# How an Antibody Fv Meets an Endonuclease/Exonuclease/Phosphatase Domain

The target is an endonuclease/exonuclease/phosphatase protein from Bacillota, and the sequence shown may be one domain of it.

Target sequence: MKIVSWNCNGAFRNKFSRLNELNADIYIIQECEDPNKTNAASYTQFANNHIWIGHGHKGLGIFARDTIKLKNNNWPSYGLEYFLSCRVDDKFNLLGIWGCNNYIEDIHTYVQIHKRHLENCIIGGDFNSNAIWDKNINAEITQRLSVN

Starting antibody, heavy and light variable domains: VH: QVQLVQSGAEVKKPGASVKVSCKASGYTFTNYVISWVRQAPGQGIEWMGWINPKNDNTNYAQKVQGRVTMTTDRSTSTAYMDLRSLRSDDTAVYYCARQKTGIPPREKYDPGFDVWGQGTTVTVSS VL: DVVMTQSPLSLPVTLGQPASISCRSSQSLLDGDGNNHLNWFQQRPGQSPRRLIYKASKRASGVPDRFSGSGSGTDFTLKISRVEAEDVGFYYCMQSLEYPFTFGGGTKVEIK

Here is the predicted structure of the unmutated complex.
């Protein structure tokens, strides 16, 4: 299973097709629009299987192929923003992170609060640091796309 | 064979409701969005909205917002369009049409209509 | 909403002759990848619409190669290189870039 994280820097409804060449099974996208509030038809098509959190035009989304079952875990956030956990095919947890205005300590705190859930969990996202991000998933390719 | 088969013609009075069915076969029902469009006699085609059978999300055209409800029954692979408070200008042939969904592995996105139902004539007259 | 303007409204043609139908949109139909989200449909007498062309120029499966689409941005054309008797009916363009999907007013193709 291939999982990609990308901070799209907004306007994802015009950019998601850039992901076609990656041929991933799951995409963790930071700064994307709410798929349920778009009029862009191709974004609606792309987002057929998704979970999203956010405010208005920017948020954190997890998008998957239609063959993959996503279930929102609804873990308590304790006031921390842009942490999105889901169960994948009833087999493992996936935690998506958008480090937005979070300090590294906020990310550490969230992970400590939920540490028992993380025993069988993949963590991916934009931690607001390339070095930290590169340690978790195929982050280097995604960082190159977001840097432009 | 991919098919969308719609319910039969209906004659209604102003103020009544109509519920048109669209039964899908030959494909996985939850992998496609169902749109509804209508064509008044001698007029162009107007999009009314869509429903996603996978999650029951809907998107309604503003002209019919508040008067339309779209639903699905996944057990029978059937979509429904319920239009209430009918007026004479709702007289039309109503079509269901399906749209591709999901992340295509090799193809670029194509959200248009690839298969249409045969149409259901709804006549609203006093 | 994207306004689609189609011309001509009526197109009488002689069998074996070419036919051309124009469609204009009130805004560009290009997406971020440079694909034009413009569709052409054929509606034969007494039948439901059938897709002929998608993405402005790609023929749908089973569509004869005498049908071709061209254009980009806001101006689009459907061509029938040699009209056959079975080509009579109405032709519609539709944009599928954004909701609500909107259609041209239609072109009636008939044999002289």
């Amino acid at each position: 299973m291939k999982i990609v994280s990308w901070n799209c820097n907004g306007a994802f409804r015009n950019k998601f097709s850039r992901l076609n060449e990656l041929n991933a099974d799951i995409y963790i996208i930071q700064e994307c629009e709410d798929p349920n509030k778009t009029n862009a038809a191709s974004y609606t098509q792309f987002a057929n299987n998704h979970i999203w959190i956010g405010h208005g035009h920017k948020g954190l989304g997890i998008f998957a192929r239609d063959t993959i079952k996503l279930k929102n875990n609804n873990w308590p956030s304790y006031g921390l923003e842009y942490f999105l956990s889901c169960r994948v095919d009833d087999k493992f947890n996936l935690l998506g992170i958008w480090g937005c205005n979070n300090y590294i300590e906020d990310i550490h705190t969230y992970v400590q609060i939920h540490k028992r859930h993380l025993e069988n969990c993949i963590i991916g996202g934009d931690f607001n640091s390339n070095a930290i991000w590169d340690k978790n998933i195929n982050a280097e390719i995604t960082q190159r796309l977001s840097v432009n | 064979q991919v098919q969308l088969v719609q319910s039969g013609a209906e004659v209604k009075k102003p103020g009544a409701s109509v519920k048109v069915s669209c039964k899908a076969s030959g494909y996985t029902f939850t992998n496609y969005v169902i749109s509804w469009v209508r064509q008044a006699p001698g007029q162009g085609i107007e999009w009314m909205g869509w429903i996603n059978p996978k999650n029951d999300n809907t998107n309604y055209a503003q002209k019919v917002q508040g008067r339309v409800t779209m639903t699905t029954d996944r057990s029978t692979s059937t979509a429904y369009m319920d239009l209430r408070s009918l007026r004479s200008d709702d007289t039309a042939v109503y079509y269901c049409a399906r749209q591709k969904t999901g992340i295509p592995p090799r193809e670029k996105y194509d959200p248009g209509f690839d298969v249409w139902g045969q149409g259901t004539t709804v006549t609203v007259s006093s | 909403d994207v306004v689609m303007t189609q011309s001509p409204l009526s197109l009488p043609v002689t069998l074996g002759q070419p036919a051309s139908i124009s469609c204009r949109s009130s805004q560009s139909l290009l997406d971020g990848d440079g694909n034009n989200h413009l569709n052409w449909f054929q509606q034969r007498p007494g039948q439901s619409p059938r897709r002929l062309i998608y993405k402005a120029s790609k023929r749908a499966s089973g569509v004869p190669d005498r049908f071709s689409g061209s254009g980009s941005g806001t101006d689009f054309t459907l061509k029938i290189s040699r009209v056959e008797a079975e080509d009579v009916g109405f032709y519609y363009c539709m944009q599928s870039l954004e909701y609500p999907f909107t259609f041209g007013g239609g072109t009636k193709v008939e044999i002289k």

Every structure and every effect on binding described here was computed by a prediction model; none was measured in a laboratory. Residues are numbered sequentially along each chain as shown.

## The third loops of both chains

The first mutant, heavy T101I + light F101Y, came out far behind the starting design in the prediction, so the starting design remained the running best. Heavy T101, in CDR-H3, had hydrogen-bonded to target N48 and packed against it. Light F101, in CDR-L3, had rested on target A41. The model gave no trustworthy placement for the mutant, so its contacts cannot be compared. One plausible factor is that isoleucine has no hydroxyl with which to keep a hydrogen bond to the polar N48, but the two replacements were not separated.

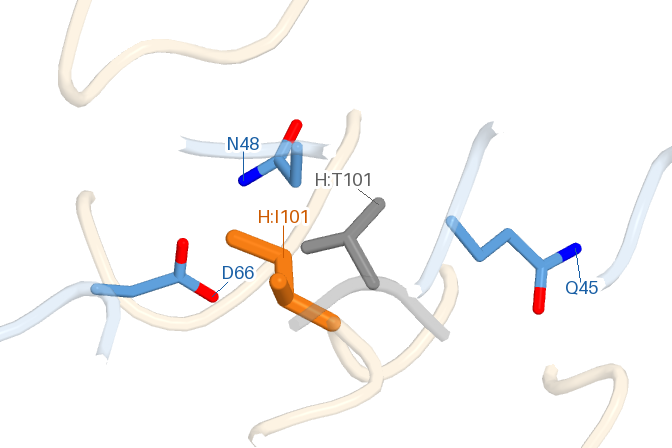
Heavy T101I, with the old side chain in gray, the new one in orange and target residues Q45, N48 and D66 in blue. Only one of the repeated predictions is pictured each time, with dashes for its possible hydrogen bonds; some don't hold up in repeat predictions, and the text doesn't count them.

The next mutant, light E98D + light Y99R, also fell far behind the running best, which was left unchanged. Both positions lie in CDR-L3. E98 had packed on target N39, while Y99 had packed on N39, A41 and T44 and paired with N39 backbone to backbone. Again no reliable pose emerged. Arginine replaces an aromatic ring with a long, charged chain, which probably suits the small, uncharged surface of A41 and T44 less well.

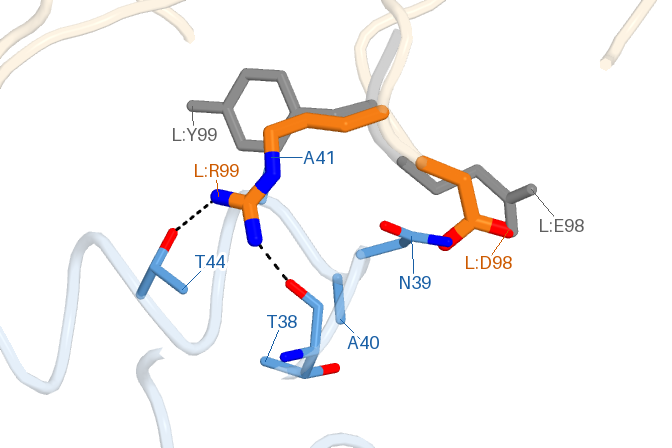
Light Y99R and light E98D, shown with target residues T38, N39, A40, A41 and T44.

In heavy G102P + heavy I103L, both replacements fell in CDR-H3. This mutant was predicted to be far worse than the running best and was not carried forward. G102 had formed a backbone-to-backbone hydrogen bond with target Q45. I103 had packed on Y27, F46 and A64, and its backbone had hydrogen-bonded to R65. The model could not place this mutant confidently either. Proline is rigid and lacks a backbone N–H, so it may have disturbed the pairing at Q45; the effect of leucine at 103 remains unresolved.

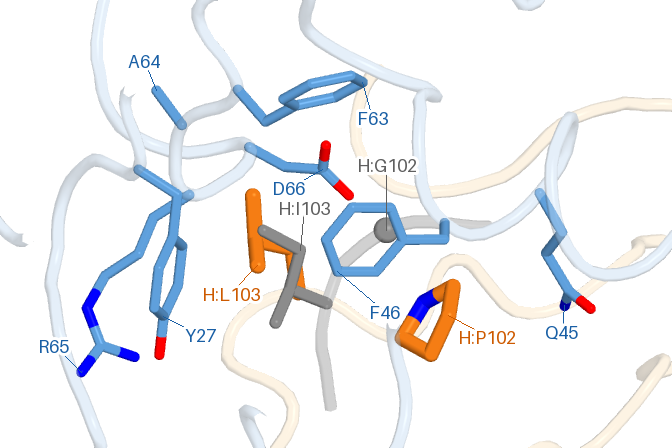
Heavy I103L and heavy G102P, shown with target residues Y27, Q45, F46, F63, A64, R65 and D66.

## Heavy Y109 and its surroundings

Heavy N57V + heavy Y109L ranked behind the running best, which stayed in place. N57, in CDR-H2, had only a slight contact with target N36, and V57 kept it. The larger change was in CDR-H3: Y109 had packed on F16, S17, Q45 and F46 and hydrogen-bonded to N20, whereas L109 packed on F16 alone. Nearby, heavy P111 lost its packing on A41. Leucine has neither the aromatic ring nor the hydroxyl of tyrosine, which likely explains much of the lost contact.

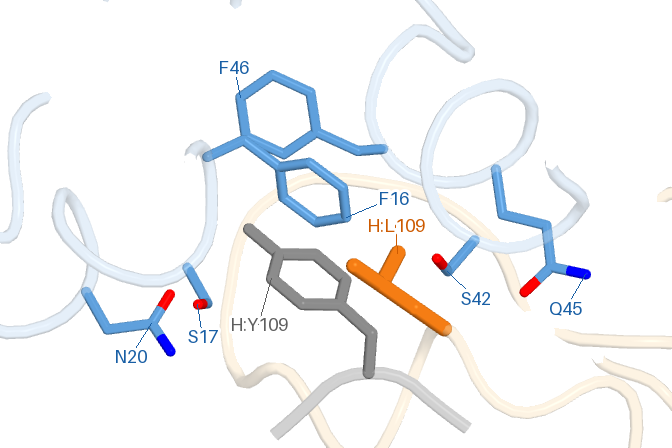
Heavy Y109L, shown with target residues F16, S17, N20, S42, Q45 and F46.

Heavy Y109F + light D33G likewise came out behind, and the running best was kept. F109 retained an aromatic ring but made only slight contacts with S42 and Q45, losing the hydrogen bond to N20 and the packing on F16, S17 and F46. In CDR-L1, D33 had hydrogen-bonded to S17; G33 instead paired with N14 through the backbone. Heavy D110 also lost its backbone hydrogen bond to Q45, and P111 its packing on A41. The missing tyrosine hydroxyl may have helped to unseat the ring, though the change at D33 could have contributed.

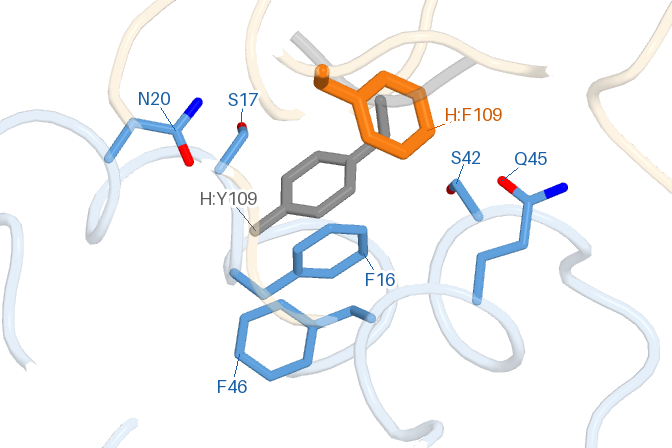
Heavy Y109F, shown with target residues F16, S17, N20, S42, Q45 and F46.

## CDR-H2, CDR-H3 and the light chain's third loop

Heavy D56G + heavy I103M came out ahead of the starting design in the prediction and became the new running best. D56, in CDR-H2, had no steady contact with the target, and neither did G56. At 103, methionine kept the packing on Y27, F46 and A64 and the backbone hydrogen bond to R65, and added packing on F63. A long, flexible, nonpolar side chain plausibly suits this largely hydrophobic patch, but the pair was tested together, so the gain cannot be assigned to M103 alone.

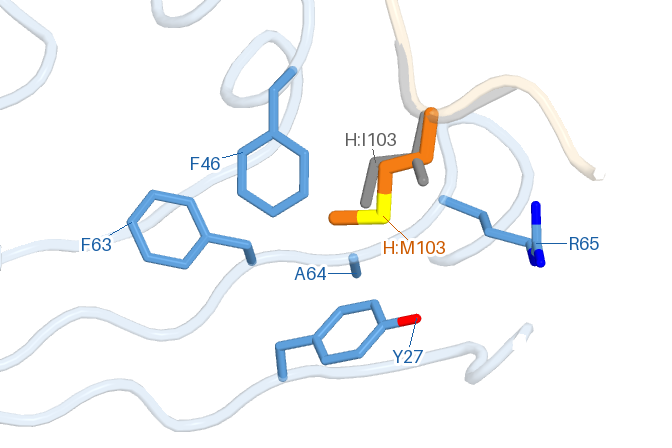
Heavy I103M, shown with target residues Y27, F46, F63, A64 and R65.

Heavy K100H + heavy D110Y, both in CDR-H3, ranked behind this new running best and was dropped. K100 and D110 had each made a backbone hydrogen bond to target Q45; H100 and Y110 merely grazed that residue. Heavy T101 lost a hydrogen bond to D66, and Y109 lost both its hydrogen bond to N20 and its packing on Q45. New packing of heavy P111 on S42 and light Y99 on T44 did not make up for this in the ranking. The bulkier tyrosine may have shifted the loop, though histidine could also have played a part.

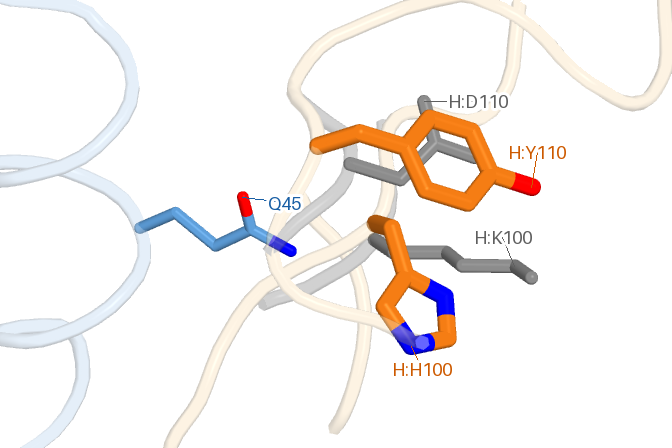
Heavy D110Y and heavy K100H, shown with target residue Q45.

Heavy G102L + light Y99E was predicted to be far worse than the running best, which did not change. G102 had paired backbone to backbone with Q45, and Y99 had done the same with N39 while packing on N39 and A41. No dependable pose was obtained, so the fate of these contacts is unknown. Glutamate brings a negative charge and no aromatic ring to a site where tyrosine had packed, a likely mismatch, while leucine adds bulk where glycine had none.

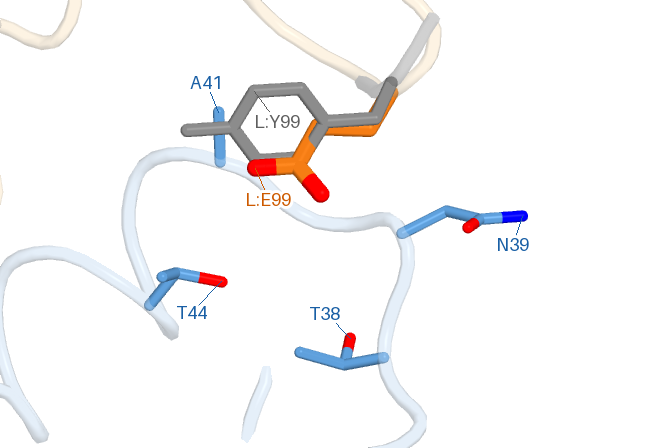
Light Y99E laid onto the earlier design's pose, shown with target residues T38, N39, A41 and T44.

## CDR-H3 and the first loops

Heavy Y109W + light D33E came out behind, leaving the running best as it was. Y109 had packed on F16, S17, N20, Q45 and F46 and hydrogen-bonded to N20; W109 packed only on S42 and Q45. E33 kept the hydrogen bond to S17 and also packed on it. Light Y99 gained packing on T44, but heavy P111 lost A41. Tryptophan is aromatic but larger than tyrosine, and it probably could not settle into the same space.

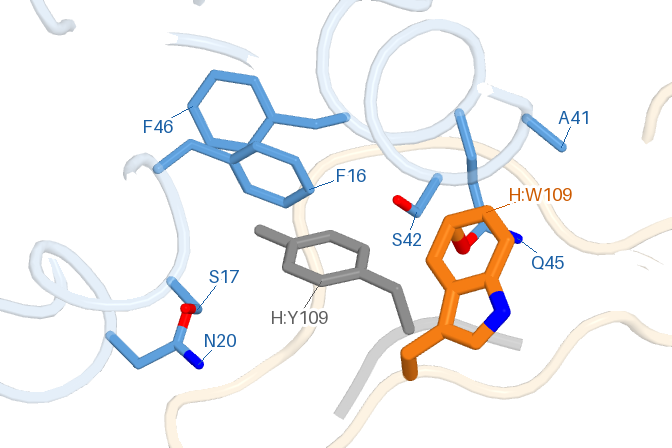
Heavy Y109W, shown with target residues F16, S17, N20, A41, S42, Q45 and F46.

Heavy P105T + heavy D110N also ranked behind the running best and was set aside. In CDR-H3, P105 had lightly touched N20, N23 and R65; T105 kept only the last two. D110 had made its backbone hydrogen bond to Q45, while N110 had no steady contact. The hydrogen bonds from T101 to D66 and from Y109 to N20 disappeared, as did Y109's packing on N20. Since asparagine is close to aspartate in size, the loss of negative charge may have altered the loop, but the contacts do not prove it.

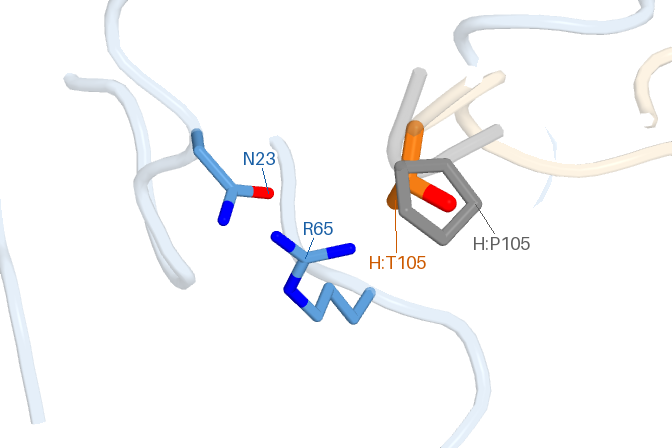
Heavy P105T, shown with target residues N23 and R65.

Heavy T30V + heavy E107Y was predicted to be worse than the running best, which carried on unchanged. T30, in CDR-H1, had brushed N48, and V30 made no steady contact. In CDR-H3, E107 had touched N20 lightly, whereas Y107 packed on F16. Light Y99 gained packing on T44, but Y109 lost its packing on N20 and Q45, and T101 its hydrogen bond to D66. A second large ring near F16 may have crowded Y109.

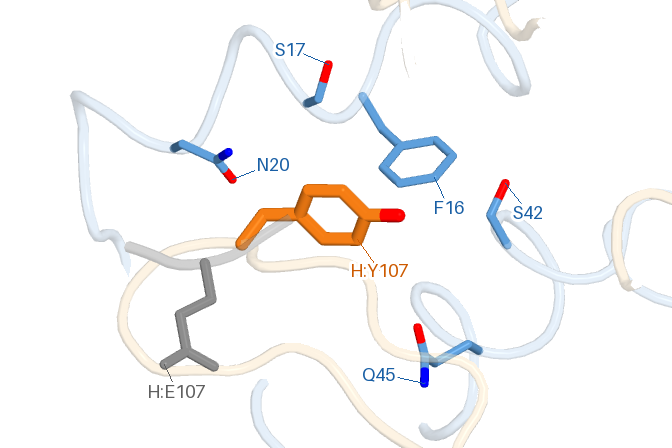
Heavy E107Y, with the old binder laid onto the new pose, shown with target residues F16, S17, N20, S42 and Q45.

Heavy V33F + light G32S came out ahead in the prediction and replaced the running best. V33, in CDR-H1, had no steady contact; F33 packed on T44. In CDR-L1, G32 had only grazed N14, while the side chain of S32 hydrogen-bonded to N14's backbone. Elsewhere, heavy N52 gained a hydrogen bond to the backbone of N48, and light Y99 both packed on T44 and hydrogen-bonded to it. The T101 bond to D66 was lost. The added ring and hydroxyl each offer a plausible reason for the gain, but their shares are unknown.

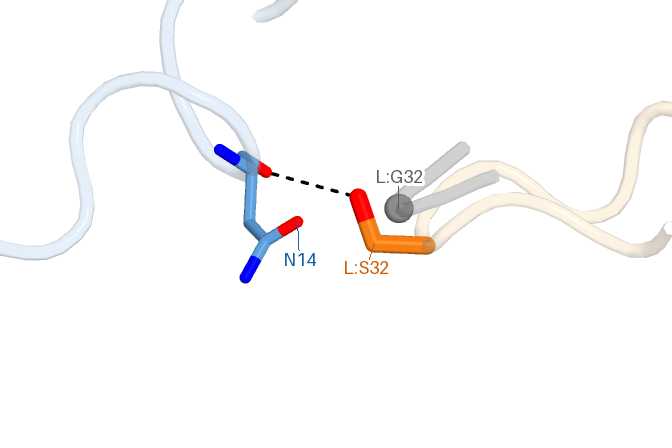
Light G32S, shown with target residue N14.

Heavy F33T + heavy M103V fell far behind the running best, which was retained. T33 lost the packing on T44. V103 still packed on Y27, F46 and A64, but not on F63 or R65. Heavy N31 lost D66, K54 lost N48, and N52 lost its hydrogen bond to N48's backbone; P105 gained packing on N23. Both new side chains are smaller than those they replaced, which fits the reduced contact.

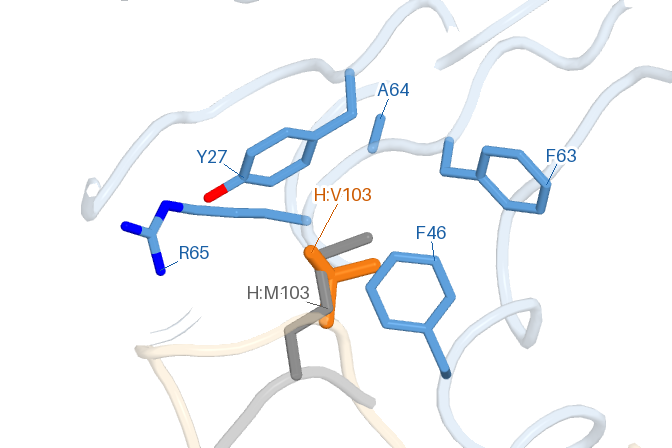
Heavy M103V, shown with target residues Y27, F46, F63, A64 and R65.

Heavy Q99E + heavy M103I was also predicted to be far worse, and the running best stood. Position 99, in CDR-H3, made no steady contact before or after. I103 kept Y27, F46, F63 and A64 but lost R65. Heavy N52 lost its hydrogen bond to the backbone of N48, and light Y99 its hydrogen bond to T44, while K100 gained a backbone hydrogen bond to Q45. These modest changes do not fully explain so large a drop.

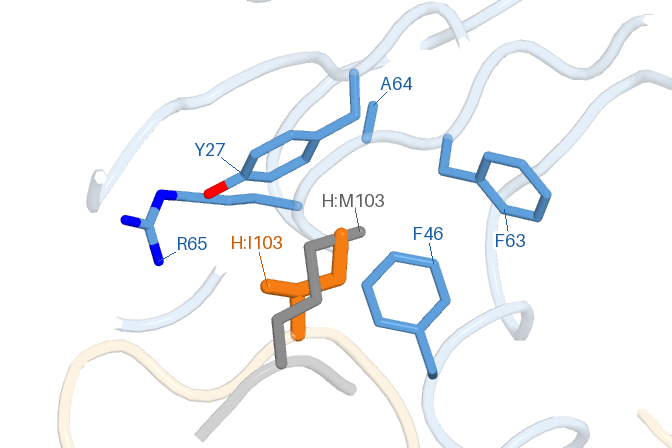
Heavy M103I, shown with target residues Y27, F46, F63, A64 and R65.

## The final design and what this target wants

The best design overall was therefore the one carrying heavy V33F + heavy D56G + heavy I103M + light G32S. It ranked far ahead of the starting antibody in the prediction, with moderate confidence in its interface.

Final antibody, heavy and light variable domains: VH: QVQLVQSGAEVKKPGASVKVSCKASGYTFTNYFISWVRQAPGQGIEWMGWINPKNGNTNYAQKVQGRVTMTTDRSTSTAYMDLRSLRSDDTAVYYCARQKTGMPPREKYDPGFDVWGQGTTVTVSS VL: DVVMTQSPLSLPVTLGQPASISCRSSQSLLDSDGNNHLNWFQQRPGQSPRRLIYKASKRASGVPDRFSGSGSGTDFTLKISRVEAEDVGFYYCMQSLEYPFTFGGGTKVEIK

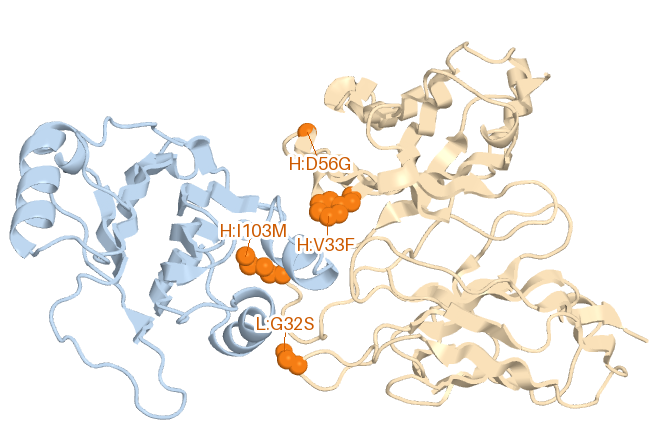
The whole final complex, with the target in pale blue, the binder in pale orange and the side chains that differ from the start as orange spheres.

The predictions favor tyrosine at heavy 109, where it packs among F16, S17, S42, Q45 and F46 and hydrogen-bonds to N20. Leucine, phenylalanine and tryptophan all ranked behind, though each was tested with a second replacement. At heavy 103, they favor a long nonpolar side chain against Y27, F46, F63 and A64: methionine appeared in the mutant that gained, and valine and isoleucine in later ones that lost, always with a partner.

The loop around target Q45 seems to want glycine at heavy 102 and aspartate at heavy 110, since every mutant altering either one ranked behind. Near T44, an aromatic residue at heavy 33 and tyrosine at light 99 look favorable, while a charged side chain at light 99 is best avoided. Small polar groups suit the light chain's first loop, with S32 reaching N14 and D33 reaching S17. Heavy T101 and N52 supply polar contacts to N48. Because replacements were made in pairs, these remain predicted preferences, and testing each change alone would show which ones matter.